Designing an antibody Fv against a SnoaL-like domain-containing protein from Burkholderia pseudomallei

Target sequence: MSNNMQTVRESYEAFHRRDLPGVLAALAPDVRWTHPDGMSPYGLGGTKHGHDEVIAFIRHVPTHIAEMRLAPDEFIESGERIVVLGTRRVTAVNGRSATLKFVHVWRFENGRAVTFEDHFDTAEMIRLITA

Starting heavy and light chains, each numbered sequentially: VH: EVQLVESGGGLIQPGGSLRLSCVVSGFSIEIFLMSWIRQAPGKGLEWVSVINPALITLYADSVKGRFTISRDSSQNTLYLQMNSLRAEDTAVYYCARRNDDDDAWGQGTLVTVSS VL: DIQMTQSPSPLSASVGDRVTITCQASQDIEDALNWYQQKPGKAPKLLIHDADSLQAGVPSRFSGSGSGTDFTFTISSLQPEDIATYYCQQGFGLPSTFGGGTKVEIK

Predicted complex (target, then binder):
Amino acid sequence: MSNNMQTVRESYEAFHRRDLPGVLAALAPDVRWTHPDGMSPYGLGGTKHGHDEVIAFIRHVPTHIAEMRLAPDEFIESGERIVVLGTRRVTAVNGRSATLKFVHVWRFENGRAVTFEDHFDTAEMIRLITA
Amino acid sequence: EVQLVESGGGLIQPGGSLRLSCVVSGFSIEIFLMSWIRQAPGKGLEWVSVINPALITLYADSVKGRFTISRDSSQNTLYLQMNSLRAEDTAVYYCARRNDDDDAWGQGTLVTVSS
Amino acid sequence: DIQMTQSPSPLSASVGDRVTITCQASQDIEDALNWYQQKPGKAPKLLIHDADSLQAGVPSRFSGSGSGTDFTFTISSLQPEDIATYYCQQGFGLPSTFGGGTKVEIK
């Protein structure tokens, strides 16, 4: 297992534990952290720059999503990129839940992620969080 | 080490009020779903209320409008304000942290609502 | 709310018997089902999470299975210390509702 792959796997374990410092440890100080623009009306889209903006994004998530459990399934490494395919159980603040697919794309420089992208079906997510 | 300690239970007359506290150590309550769950004597477990990190709350229909869940992050303490108490609210009240595969409950505090 | 129907309600068995408790959800909850043990005067103790995953320190005679709407909890060989009430709980949605409980007694 490469050092970058170990870092990615440790980041998901930190997320599971609700360990925010552990999640940030995978990210370069100048990381670009991106979610689909379709989520921007809910404060959950666009590109965040650096750890402070990532923290603000993560702290905003609970205003729409009461709980999220990630289940990464497949890890594909190619050069400086790691692509993670999986599902997540998303519980909206109204108590309704669904399991939705995700793709995370990590790109590394010097042992830390300089970009992170979350790709998913925004129509499904918006339907869940606005019902 | 994770610990949750409930207090504030006791004997109260119908229509009265009590505030339960749950002091937490070993984790920060503001980052988890925190719940109150109750159990009437000889009966099963009943979910009462939950609060999430953004202070969004949900209540069981049986307590909605009478009970209020809240927290004080600086004291790492969860609260349940119980107003207009009824005999059917008699139960042991547990506070609990919800996490996927790591569950933590307090030992409970007894509330008895009786004339 | 997701309703959880648990059976049997009470159960009597002999030491060494295989004990089976079932839990049915009113909708598909995937594998988001937990099993708790509660002894008199004590808080519930989580034994199994995600339908079939044993908590650390839980004896291997306890097991769980199922997905979707139908779930089973099994004690392969009942021991005297297993006298307790057992509850299922769904962790799929909010509120995280419980089954009605199964009191297990030694006959």

All structures here are computed, and every effect on binding is an estimate that no experiment has tested.

1. The first candidate is heavy I31L/D100T. Heavy Ile31, in CDR-H1, rests against target Arg18. Heavy Asp100, in CDR-H3, hydrogen bonds to target His16 and forms a salt bridge with Arg69, but also lies near the like-charged Glu67. The candidate scores level with the starting design, which remains the running best. Leu31 keeps the Arg18 contact, while Thr100 only leans on Arg69. Relief from repulsion by Glu67 may offset the lost polar bonds, although the paired swaps cannot be judged separately.

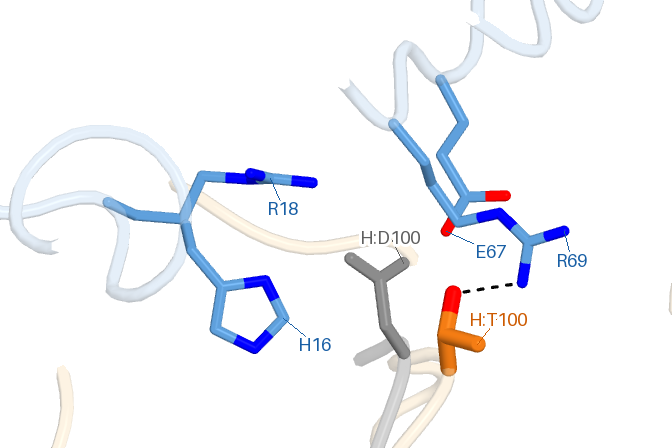
Heavy D100T near target His16, Arg18, Glu67 and Arg69, with the old side chain gray, the new one orange and the target's residues blue. Here and below, any dashes link polar atoms that lie close in one sampled model; a bond that most other predictions lack is treated as absent in the text.

2. Light F92R changes a CDR-L3 residue that lies against target Arg89 and Ser97 and hydrogen bonds through its backbone to Thr91 and Ser97. It scores far below the running best. Arg92 keeps the backbone bonds and gains contacts with target Ser97 and Ala98, but no longer touches Arg89. An aromatic ring can lie favorably along an arginine, so replacing it with another positive charge probably both removes useful packing and adds repulsion.

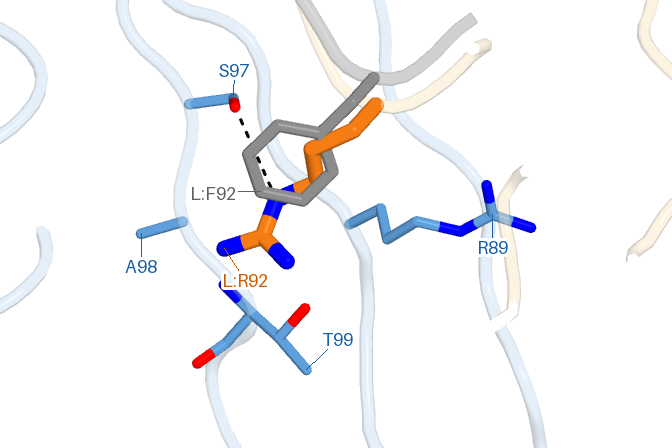
Light F92R with target Arg89, Ser97, Ala98 and Thr99.

3. Next comes heavy L58K/light L94R. Heavy Leu58, in CDR-H2, only grazes the target stretch from Val93 to Gly95. Light Leu94, in CDR-L3, sits against target Thr91 and shares a backbone hydrogen bond with Gly95. The pair scores far below the running best. The complex cannot be modeled with confidence, so no new contacts can be described. Added positive charge may suit this arginine-rich surface poorly, but either swap could be responsible.

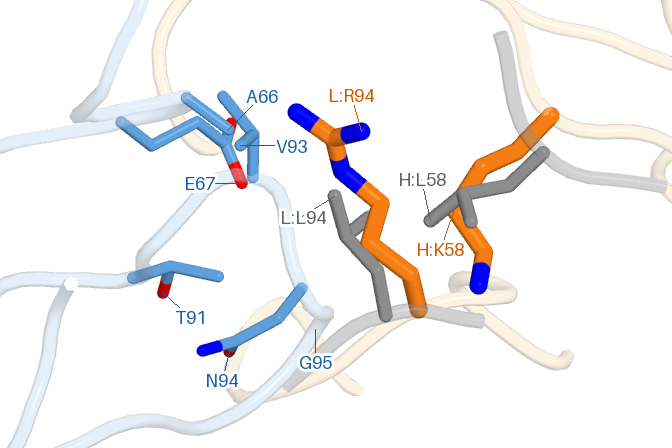
Heavy L58K/light L94R, in an uncertain pose, with target Glu67, Thr91, Val93, Asn94 and Gly95.

4. Heavy I56L alters a CDR-H2 side chain that touches target Val93. The score is essentially unchanged. Leu56 retains that contact and also reaches target Thr63. The two side chains are alike in size and hydrophobicity, and the extra contact appears to add little. Ile56 stays.

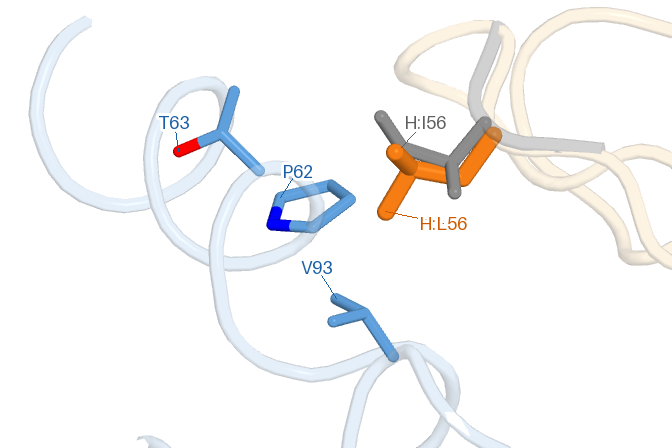
Heavy I56L with target Pro62, Thr63 and Val93.

5. Heavy I56N puts a polar amide in place of the same isoleucine beside target Val93. This candidate scores on a par with the running best and is not kept. Asn56 still touches Val93. Since isoleucine, leucine and asparagine perform alike, the position probably depends little on hydrophobic burial.

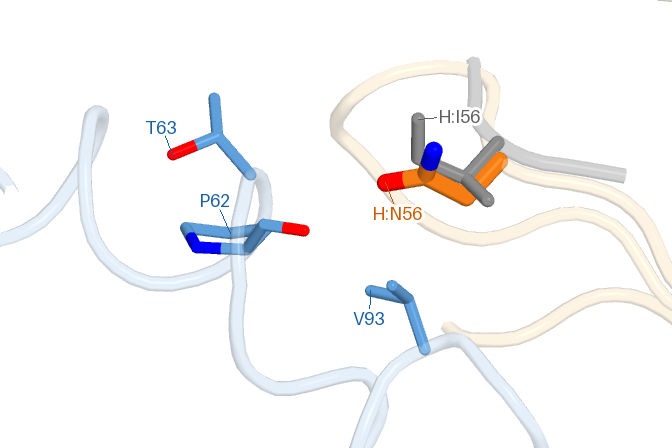
Heavy I56N with target Pro62, Thr63 and Val93.

6. Light F92H returns to the phenylalanine lying against target Arg89 and Ser97. It scores below the running best. His92 holds on to Ser97 but loses the packing with Arg89 and the backbone bond to target Thr91. Both replacements at this position give up Arg89, which suggests that the larger, nonpolar ring matters. The milder loss with histidine fits a side chain that remains aromatic and is mostly uncharged.

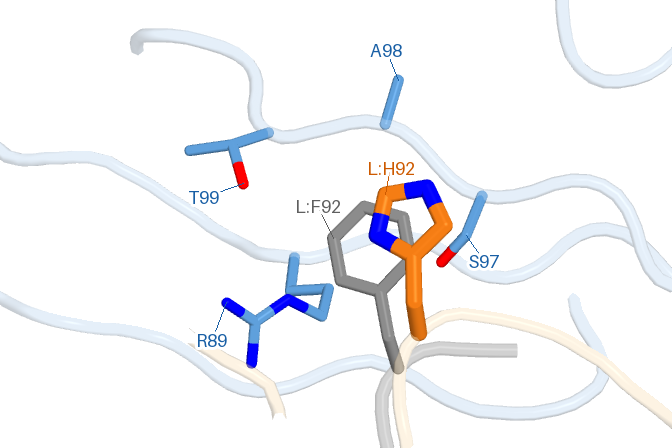
Light F92H with target Arg89, Ser97, Ala98 and Thr99.

7. In heavy I31L/light G93D, the heavy swap again changes the neighbor of target Arg18, while the light swap replaces a CDR-L3 glycine that scarcely reaches target Gly95 and Ser97. Scoring above the starting design, this candidate becomes the running best, and both swaps carry forward. Light Asp93 lies against target Arg96, forms a salt bridge with it and hydrogen bonds to the backbone of Ser97. Heavy Leu31 still touches Arg18, and heavy Asn52 gains packing with target Ala66. The new charge pair is a plausible explanation, but neither swap is tested alone.

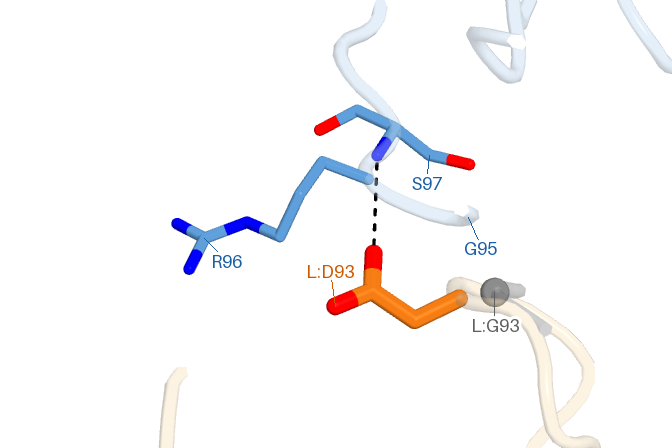
Light G93D with target Gly95, Arg96 and Ser97.

8. Heavy D101Y replaces a CDR-H3 aspartate that hydrogen bonds to target His16. The candidate scores above the running best and takes its place. Tyr101 itself hardly touches His16, so its own contacts do not explain the gain. Nearby, heavy Asn99 now hydrogen bonds to target Arg18, and the backbone of heavy Asp100 bonds to target Glu67. Meanwhile heavy Leu31 loses its packing with Arg18, as does heavy Asn52 with Ala66. The benefit may be indirect, with a less acidic loop settling differently against the target.

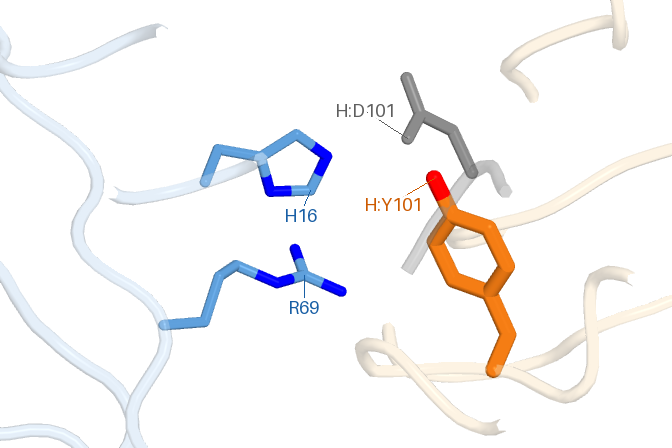
Heavy D101Y with target His16 and Arg69, the old binder laid onto the new pose.

9. The next candidate is heavy D100T/light L94T. Heavy Asp100 now touches target Arg69 and bonds through its backbone to Glu67, whose like charge is still close. Light Leu94 lies against target Thr91 and Gly95, with backbone bonds to Gly95 and Arg96. Together the swaps score below the running best. Heavy Thr100 keeps only the Arg69 contact, and light Thr94 trades all of the leucine's contacts for a hydrogen bond to Glu67. Light Asp31 gains a salt bridge with target Arg69, while heavy Leu58 loses contact with target Asn94. Lost packing and backbone bonds probably outweigh the gains, though the cost cannot be assigned to one swap.

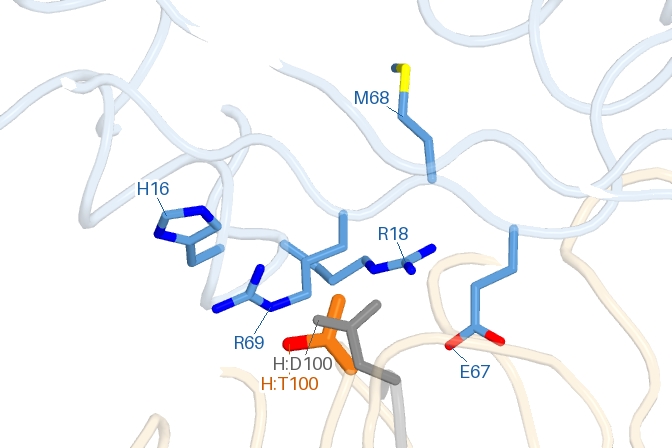
Heavy D100T with target His16, Arg18, Glu67, Met68 and Arg69.

10. Light L94Q changes only the leucine that covers target Thr91 and Gly95 and bonds to Gly95 and Arg96. The result scores below the running best. Gln94 preserves the packing and the Gly95 bond and adds a hydrogen bond to target Glu67, but the backbone bond to Arg96 disappears. Burying a polar group means stripping water from it, and the new bond may not repay that cost.

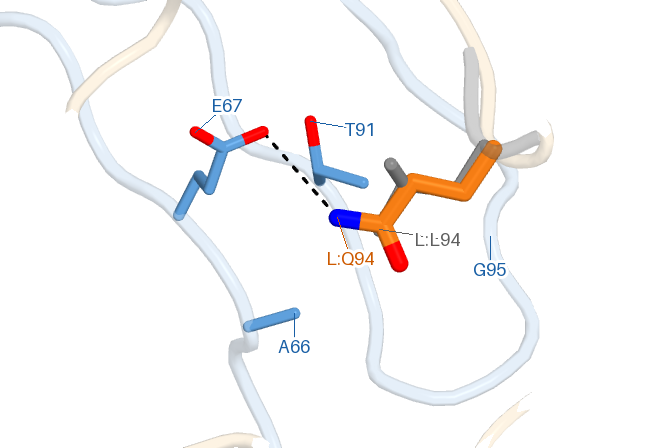
Light L94Q with target Ala66, Glu67, Thr91 and Gly95.

11. Heavy A54K lengthens a small CDR-H2 side chain nestled against target Pro62 and Thr63. It scores below the running best. Lys54 touches the same residues, and heavy Ile56 and Asn99 gain packing with target Thr63 and Arg18, respectively. The contacts therefore do not account for the drop. A long, charged side chain may simply be costly to hold against this uncharged helical patch.

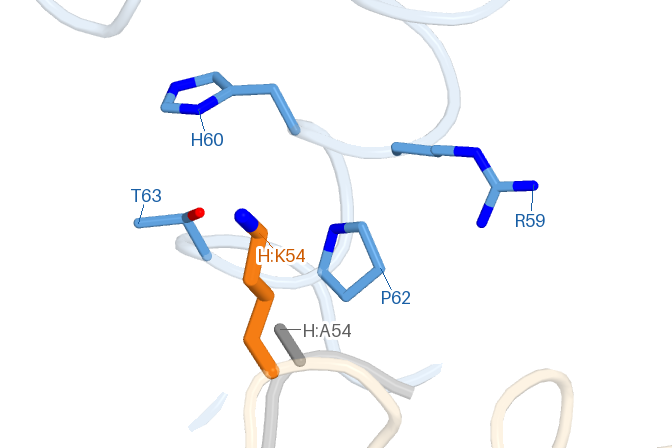
Heavy A54K with target Arg59, His60, Pro62 and Thr63.

12. Light L94F places an aromatic ring where the leucine meets target Thr91 and Gly95. This one scores above the running best and is carried forward. Phe94 keeps that packing and the backbone bonds to target Gly95 and Arg96, and heavy Asn52 regains its packing with target Ala66. With the same partners as before, the ring may just cover them more fully. A preference for nonpolar bulk would also fit the poorer candidates carrying glutamine, threonine or arginine here, although only glutamine is tested alone.

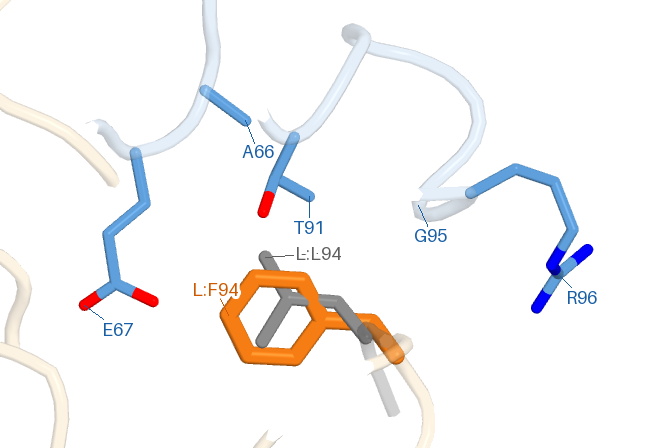
Light L94F with target Ala66, Glu67, Thr91, Gly95 and Arg96.

13. Heavy L58I/D100E makes conservative changes to Leu58, which touches target Asn94, and to Asp100, which touches target Arg69 and bonds through its backbone to the like-charged Glu67. The candidate scores about even with the running best, and neither swap is kept. Glu100 retains the backbone bond and the Arg69 contact without the close approach of like charges. Ile58 merely brushes target Val93 and Gly95, while light Phe94 gains contact with Glu67. Small gains and losses may cancel.

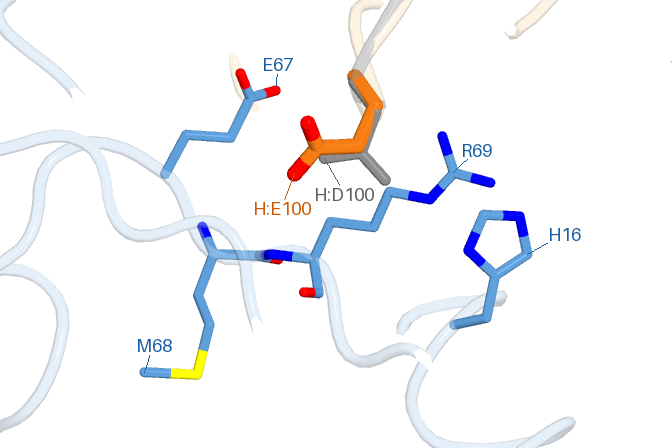
Heavy D100E with target His16, Glu67, Met68 and Arg69.

14. In heavy N52P/light D93R, the CDR-H2 asparagine being replaced hydrogen bonds to the backbone of target Pro62 and Ala66, and the light aspartate pairs with target Arg96 and bonds to Ser97. The candidate scores far below the running best. Heavy Pro52 cannot donate hydrogen bonds and only skims Ala66. Light Arg93 loses both the salt bridge and the Ser97 bond, as might be expected when a charge is reversed beside an arginine. Neighbors loosen too: heavy Ala54 leaves target Thr63, heavy Leu58 leaves target Asn94, and light Phe94 loses its bond to Arg96. Either swap could be damaging, and their shares are unknown.

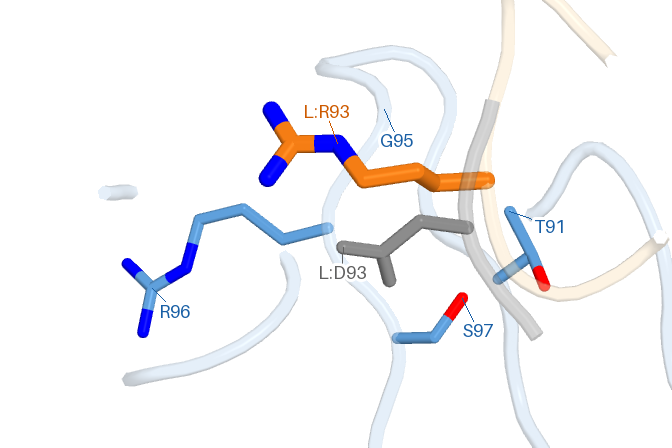
Light D93R with target Thr91, Gly95, Arg96 and Ser97.

The best design overall is candidate 12, which carries heavy I31L/D101Y and light G93D/L94F. It scores far above the starting design, and its interface is predicted with confidence.

Final sequence: VH: EVQLVESGGGLIQPGGSLRLSCVVSGFSIELFLMSWIRQAPGKGLEWVSVINPALITLYADSVKGRFTISRDSSQNTLYLQMNSLRAEDTAVYYCARRNDYDDAWGQGTLVTVSS VL: DIQMTQSPSPLSASVGDRVTITCQASQDIEDALNWYQQKPGKAPKLLIHDADSLQAGVPSRFSGSGSGTDFTFTISSLQPEDIATYYCQQGFDFPSTFGGGTKVEIK

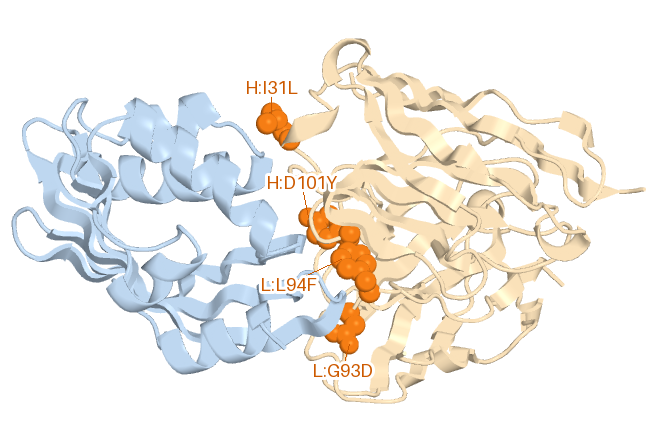
The whole final complex, with the target pale blue, the binder pale orange and the side chains that differ from the start shown as orange spheres.

On the light chain, the predictions favor acidic side chains facing the target's arginines and aromatic rings in CDR-L3. Light Glu30 and Asp31 pair with target Arg89, light Asp31 and Asp50 with Arg69, and light Asp93 with Arg96, though none of these is changed in isolation. The clearest preferences are for phenylalanine at light 92, against target Arg89 and Ser97, and at light 94, over target Thr91 and Gly95. Both also hold the target through backbone hydrogen bonds.

On the heavy chain, the favored design keeps Asn52 bonded to the target backbone, a small alanine at 54 beside target Pro62 and Thr63, and Arg98 paired with target Glu67. Heavy Phe32 and Asn99 engage target Arg18, and tyrosine is preferred to aspartate at heavy 101, apparently for indirect reasons. Heavy 56 tolerates both nonpolar and polar residues. The predictions disfavor polar replacements at light 92 and 94, and above all new positive charge: every candidate that introduces lysine or arginine scores below the running best.